The starting design is a helical minibinder of 94 residues, and modelling finds no convincing way for it to sit on its target, chorismate mutase from Thermotogota. None of these binders has been made or tested, so all structures and outcomes are computed.

Target sequence: MEKDYKIYGIRGATSIEEDTATLITERVLELWNEITSKNDITRIISVIFSVTSDIKSLNPATVLRKTLNLDSIPFMCLSESEFENSPTKIIRVLIICESSTPNFVYLHKASQLRK

Starting design: SKEEERGLKKVIKILKKLIKTAEGLLKNVYKAPRKDIRRGLQKVKNTFSAIIQYLRKHPGLKERFPKLMRTIKKLKAKVAFLIIEISEKLDAMD

Predicted starting complex, target first:
Amino acid sequence: MEKDYKIYGIRGATSIEEDTATLITERVLELWNEITSKNDITRIISVIFSVTSDIKSLNPATVLRKTLNLDSIPFMCLSESEFENSPTKIIRVLIICESSTPNFVYLHKASQLRK
Amino acid sequence: SKEEERGLKKVIKILKKLIKTAEGLLKNVYKAPRKDIRRGLQKVKNTFSAIIQYLRKHPGLKERFPKLMRTIKKLKAKVAFLIIEISEKLDAMD
Repeated sequence: MEKDYKIYGIRGATSIEEDTATLITERVLELWNEITSKNDITRIISVIFSVTSDIKSLNPATVLRKTLNLDSIPFMCLSESEFENSPTKIIRVLIICESSTPNFVYLHKASQLRK
Repeated sequence: SKEEERGLKKVIKILKKLIKTAEGLLKNVYKAPRKDIRRGLQKVKNTFSAIIQYLRKHPGLKERFPKLMRTIKKLKAKVAFLIIEISEKLDAMD
């Protein structure tokens, strides 16, 4: 069956239990693998991460850029705005890309953010 | 399937070898010629990318082989962290 490819913003999020570079690396790779397995992404235009203020050990963009040879794709990592009931230790991603689908992925504690 | 299980066990072997190779590169990052470290790192990155692509093309492995996939998840993270460490040290030498 022929797929219809369009420009989408694909959203994802995950969480970490503690602020360590090792766990950030694991969770970012897991999130990326789930997003790319659920979407047939043919071209990545840009990748924007956000982190809550309690995540300081490693830039999540570094994980993808360095380990997957994605240096040619523009990455940004932003600080997530804080409000009184904001969740803690959340990593979010927005992928602007060509894809056949916009299937969003929310993992671990971040699965509660879909509501 | 039996073929998928064998493939995952092979992935584990390769990831363990990549860890050993990457640890060696990191140990020698300031001692060996920078071009030799870069070449070794690129080989590690290429093999790592091939593993990631293989796993992406085989959905449902977590449900069928949860123990093997938990092991792979931990080994992947260790390889990725070593790649980042070596890369950052090489970049700092410029």

Each variant is built on the best design so far, called the template, and compared with it. All substitutions are in the binder.

Would I to F at position 52, in helix 2, be a step backward? Without a settled pose, I52 has no contacts to go by.

Result: No, it is a predicted step forward, and this variant becomes the template. F52 rests against target W32, N33 and L68. The ring probably helps seat the helix on this partly hydrophobic patch.

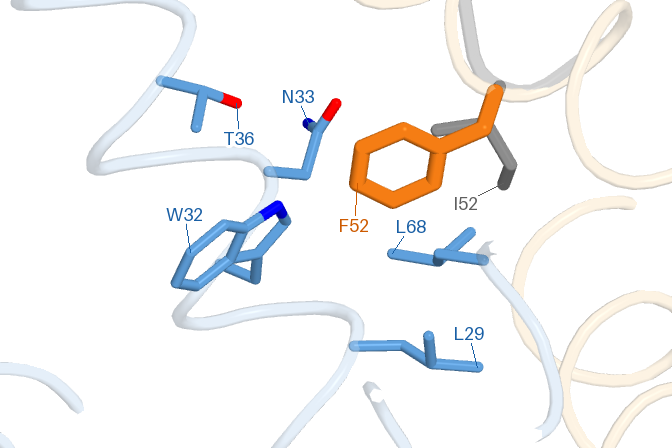
I to F at position 52, with the old side chain gray, the new one orange, and target L29, W32, N33, T36 and L68 blue. The close-ups each come from a single predicted structure, whose polar contacts are dashed; a bond that most other predictions lack is treated as absent in the text.

In helix 3, I84 lies against target V63 and T67. Should I to R at position 84 bind worse than the template?

Result: Yes, far worse by prediction, so I84 stays. The binder no longer has a reliable pose, likely because a long, charged side chain cannot replace snug nonpolar packing.

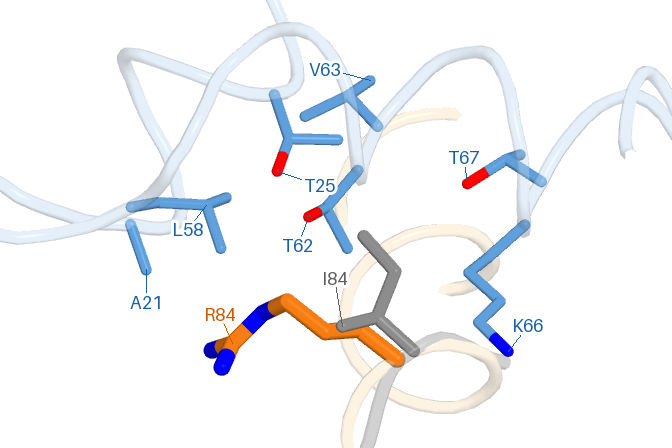
I to R at position 84, with target residues including T62, V63 and T67.

R56, in helix 2, leans on target T36 and S37. Does R to A at position 56 compromise recognition of the target?

Result: No, predicted recognition improves, and A56 joins the template. It only grazes target N33, T36 and S37. Added contact does not explain the gain; perhaps the bulky arginine is awkward to accommodate.

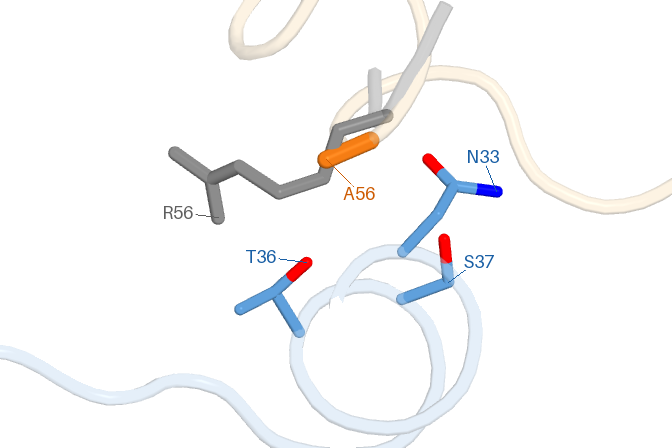
R to A at position 56, with target N33, T36 and S37.

The binder's loop residue K62 forms a salt bridge with target E34. Is K to R at position 62 an upgrade?

Result: No, it is a sideways move in predicted binding, and the template stands. R62 makes the same bridge, so one positive charge seems as good as the other.

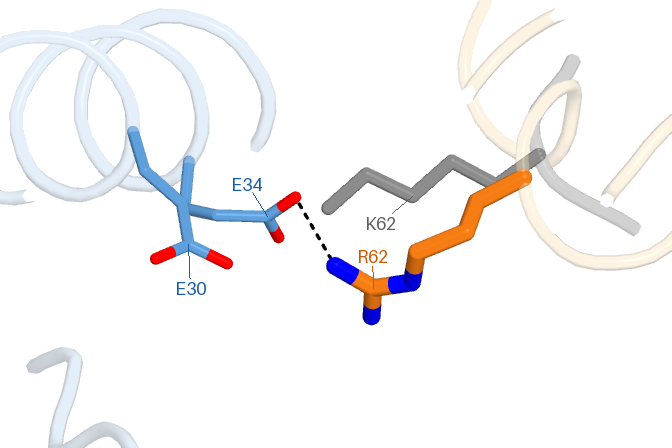
K to R at position 62, with target E30 and E34.

Would K to Y at position 62, replacing that same partner of target E34, set the binder back?

Result: No, the prediction is more like standing still, and K62 is kept. Y62 finds no lasting contact, and binder K73 comes near the similarly charged target R27. The loop's salt bridge appears dispensable.

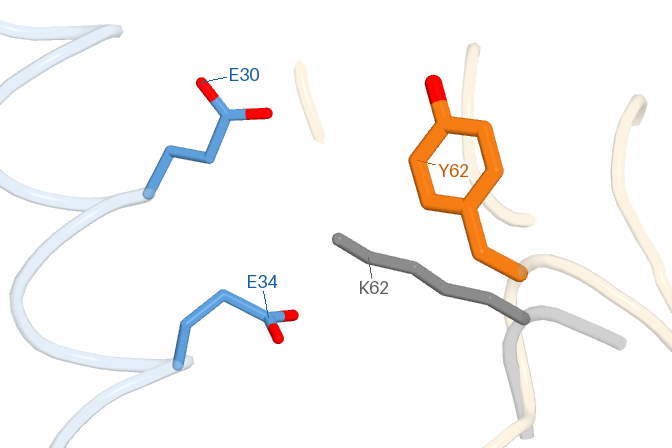
K to Y at position 62, with target E30 and E34.

F52 touches target L29, W32, N33 and L68, while F81 in helix 3 touches target A21 and T22. Should a variant with F to G at position 52 and F to Y at position 81 bind less well?

Result: Yes, it is expected to bind worse, and neither substitution is kept. G52 makes no consistent contact, Y81 retains only target A21, and binder N46 loses its hydrogen bond to target N69. Glycine removes packing and can loosen a helix, but the tyrosine may share the blame.

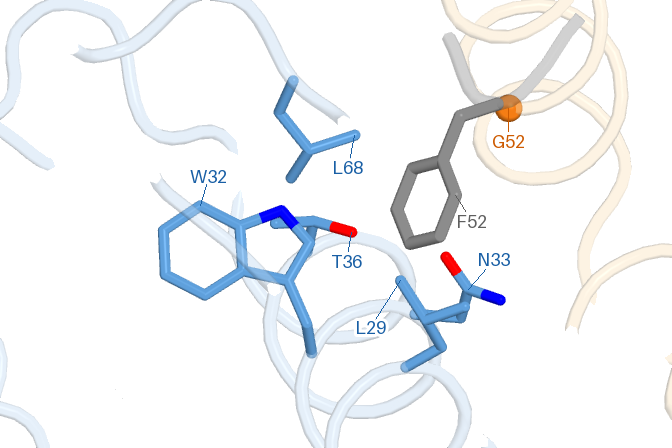
F to G at position 52, with target L29, W32, N33, T36 and L68.

D91, in helix 3, makes a salt bridge with target K66. Does D to Q at position 91 impair recognition?

Result: No, modelled recognition is about the same, and D91 remains. Neutral Q91 hardly reaches target K66, suggesting that this bridge adds little in this template.

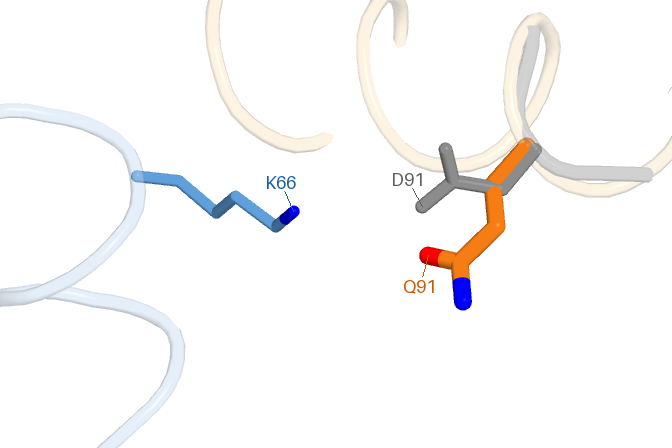
D to Q at position 91, with target K66.

K45, in helix 2, lies against target K66 and hydrogen-bonds to its backbone. Is K to R at position 45 an improvement on the template?

Result: No, predicted binding stays level, so K45 is retained. R45 keeps those contacts and adds a hydrogen bond to the backbone of target R65 and a salt bridge with target D71. The new polar contacts may only repay the cost of displacing water.

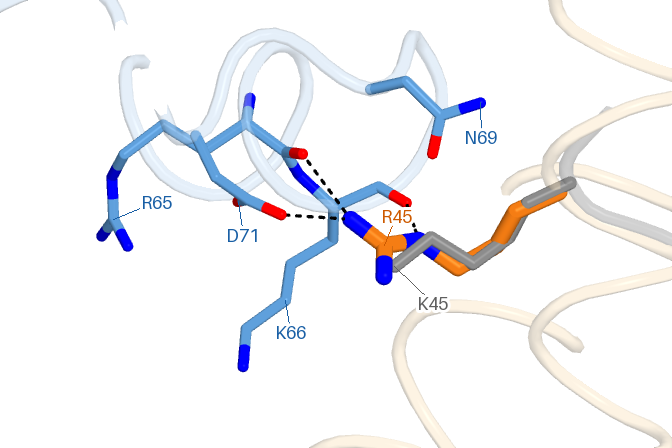
K to R at position 45, with target R65, K66, N69 and D71.

Would V in place of the ring that meets target L29, W32, N33 and L68, that is, F to V at position 52, be a step backward?

Result: No, computed binding hardly moves, and F52 stays. V52 touches only target L68, but binder F48 now meets target L29, and the backbone of binder A56 hydrogen-bonds to target S37. These gains may offset the lost ring. The contacts leave unclear why valine matches phenylalanine here when isoleucine falls short in the starting design.

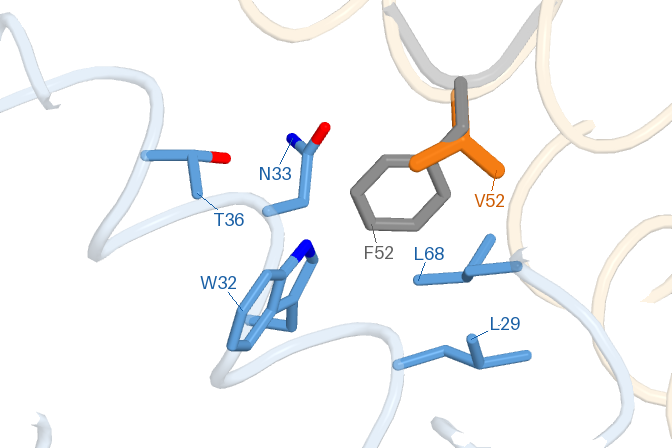
F to V at position 52, with target L29, W32, N33, T36 and L68.

A80, in helix 3, sits against target T67. Should we expect weaker binding from A to M at position 80?

Result: Yes, predicted binding is far weaker, and A80 is kept. The binder can no longer be placed with confidence. The helix probably runs too close to the target here to admit a long side chain.

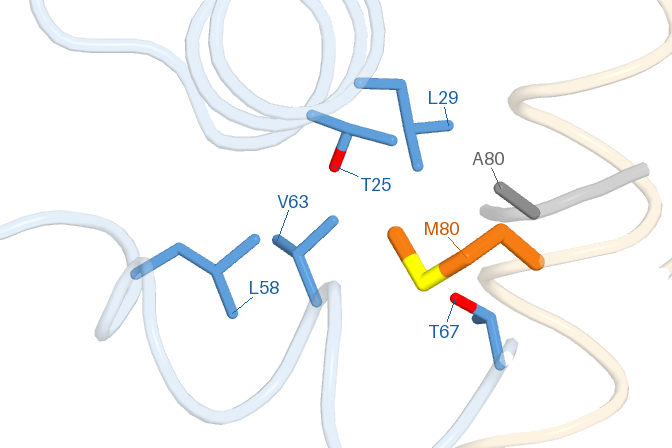
A to M at position 80, with target T25, L29, L58, V63 and T67.

F81 rests on target A21 and T22. Does F to L at position 81 compromise recognition?

Result: No, recognition is predicted to improve, and L81 enters the template. It holds both contacts and adds target T25. Binder I84 also reaches target T62 and the backbone of binder A56 hydrogen-bonds to target S37, while binder K73 loses a salt bridge with target E30. The smaller leucine may let the helix settle more closely.

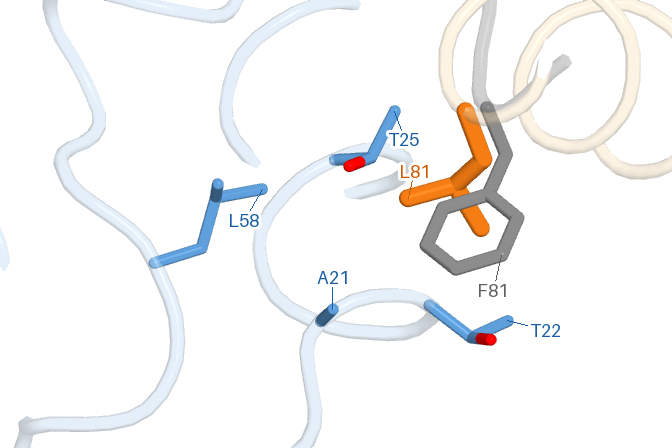
F to L at position 81, with target A21, T22, T25 and L58.

K73, in helix 3, lies along target E26. Is K to Y at position 73 an upgrade?

Result: No, it is modelled as a sideways move, so K73 stays. Y73 meets target E30 and N33, binder F52 and A56 reach target T36, and binder A77 reaches target T25. However, F52 leaves target L29, and the hydrogen bonds to target N69 and S37 disappear. Gains and losses plausibly cancel.

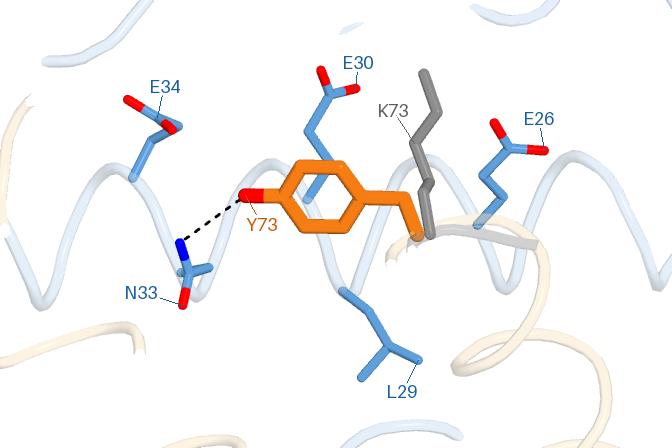
K to Y at position 73, with target E26, L29, E30, N33 and E34.

In helix 3, K76 just brushes target L29, and E88 just brushes target T62. Would K to A at position 76 together with E to D at position 88 be a step backward?

Result: No, it is a large predicted step forward, and both are carried into the template. A76 still only brushes target L29, while D88 forms a salt bridge with target K66. Binder F48 meets target L29, and binder S49 touches target L68 and hydrogen-bonds to its backbone. Binder F52 loses its packing with target W32, A56 its hydrogen bond to target S37, and S87 its packing with target K66. The shorter acid may place its charge better, and alanine may ease crowding or steady the helix, but neither substitution can be credited alone.

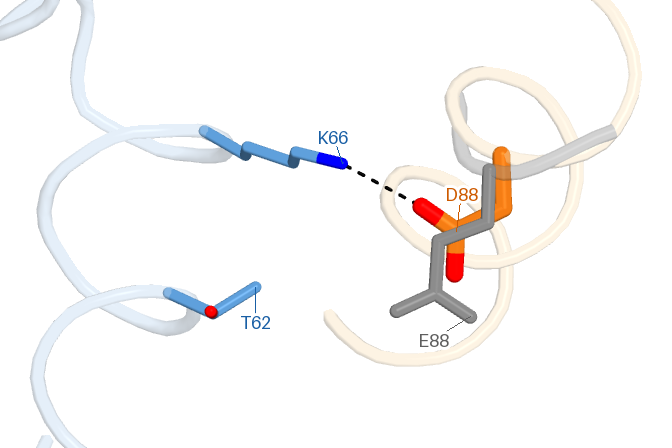
E to D at position 88, with target T62 and K66.

S49, in helix 2, now touches target L68 and hydrogen-bonds to its backbone. Should S to D at position 49 bind worse than the template?

Result: No, it is expected to bind about as well, and the template is unchanged. D49 keeps the packing without the hydrogen bond, so the site appears to tolerate a small charged group.

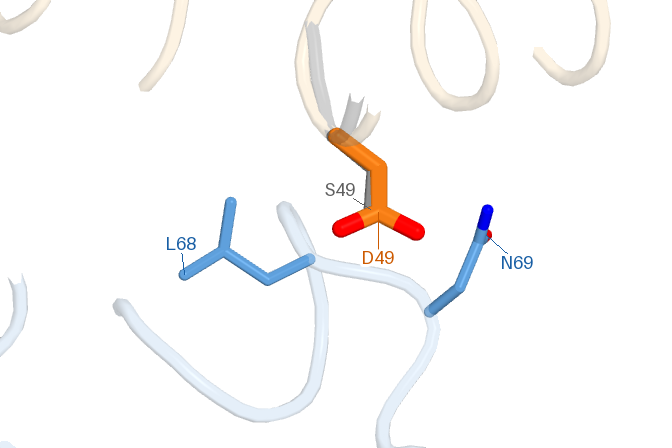
S to D at position 49, with target L68 and N69.

Does S to A at position 49, replacing the same serine beside target L68, harm recognition?

Result: No, predicted recognition is essentially unaffected, and S49 remains. A49 also touches target L68 without the hydrogen bond, which again suggests that the bond contributes little.

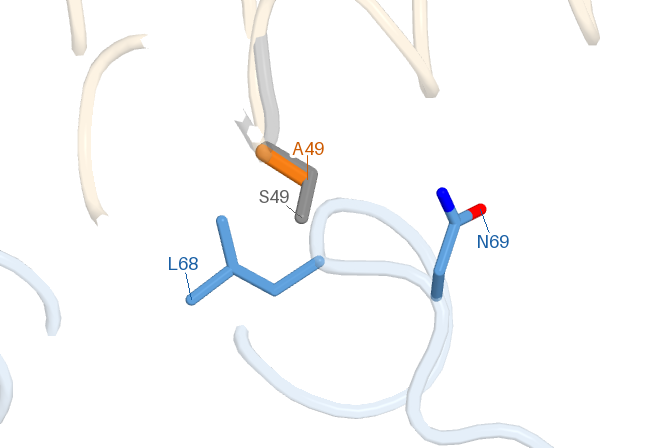
S to A at position 49, with target L68 and N69.

L55, in helix 2, makes only glancing contact with target N33 and S37. Is L to E at position 55 an upgrade?

Result: No, it is a steep downgrade in predicted binding, and L55 is kept. E55 skims target N33, binder F48 loses target L29, and binder S49 loses its hydrogen bond to target L68. The leucine's own target contacts hardly explain this. It may support the binder's core, where a charge could disturb helix 2.

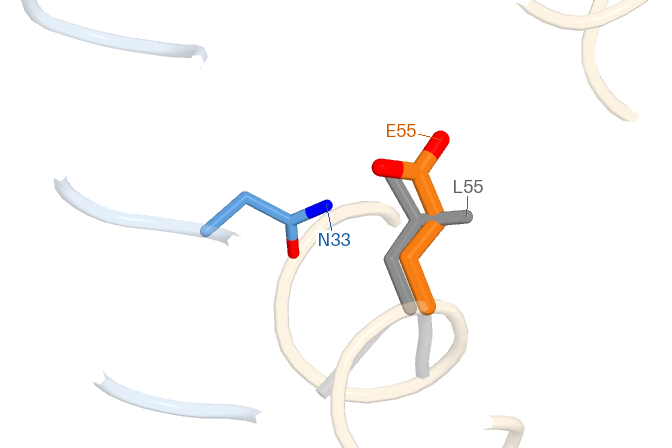
L to E at position 55, with target N33.

The best design overall carries I to F at position 52, R to A at position 56, K to A at position 76, F to L at position 81 and E to D at position 88. It is predicted to bind far better than the starting design, with a confidently modelled interface.

Final design: SKEEERGLKKVIKILKKLIKTAEGLLKNVYKAPRKDIRRGLQKVKNTFSAIFQYLAKHPGLKERFPKLMRTIKKLAAKVALLIIEISDKLDAMD

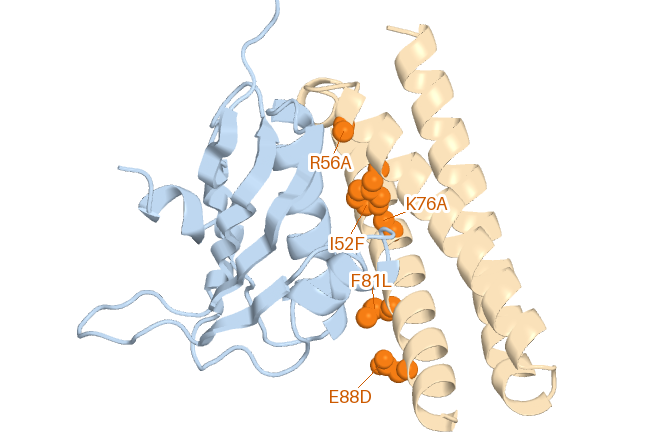
The final complex, with the target pale blue, the binder pale orange, and side chains that differ from the start as orange spheres.

For this target, the predictions favor closely fitted nonpolar side chains on two binder helices. On helix 2, F48 and F52 cover target L29 and L68; valine also serves at position 52, whereas glycine, seen only alongside Y81, fares worse. On helix 3, leucine is preferred to phenylalanine at position 81 against target A21, T22 and T25, and hydrophobic I84 fits against target T62, V63 and T67. Small side chains suit position 56, by target T36, and position 80, by target T67. A76 and D88 are favored as a pair, with the acid bridging to target K66.

The polar positions 45, 49, 62, 73 and 91 are more forgiving, and adding or removing a hydrogen bond or salt bridge there changes predicted binding little. What the predictions most clearly advise against is bulk at position 80 and charge in place of the hydrophobic side chains at positions 84 and 55, even though the latter scarcely meets the target.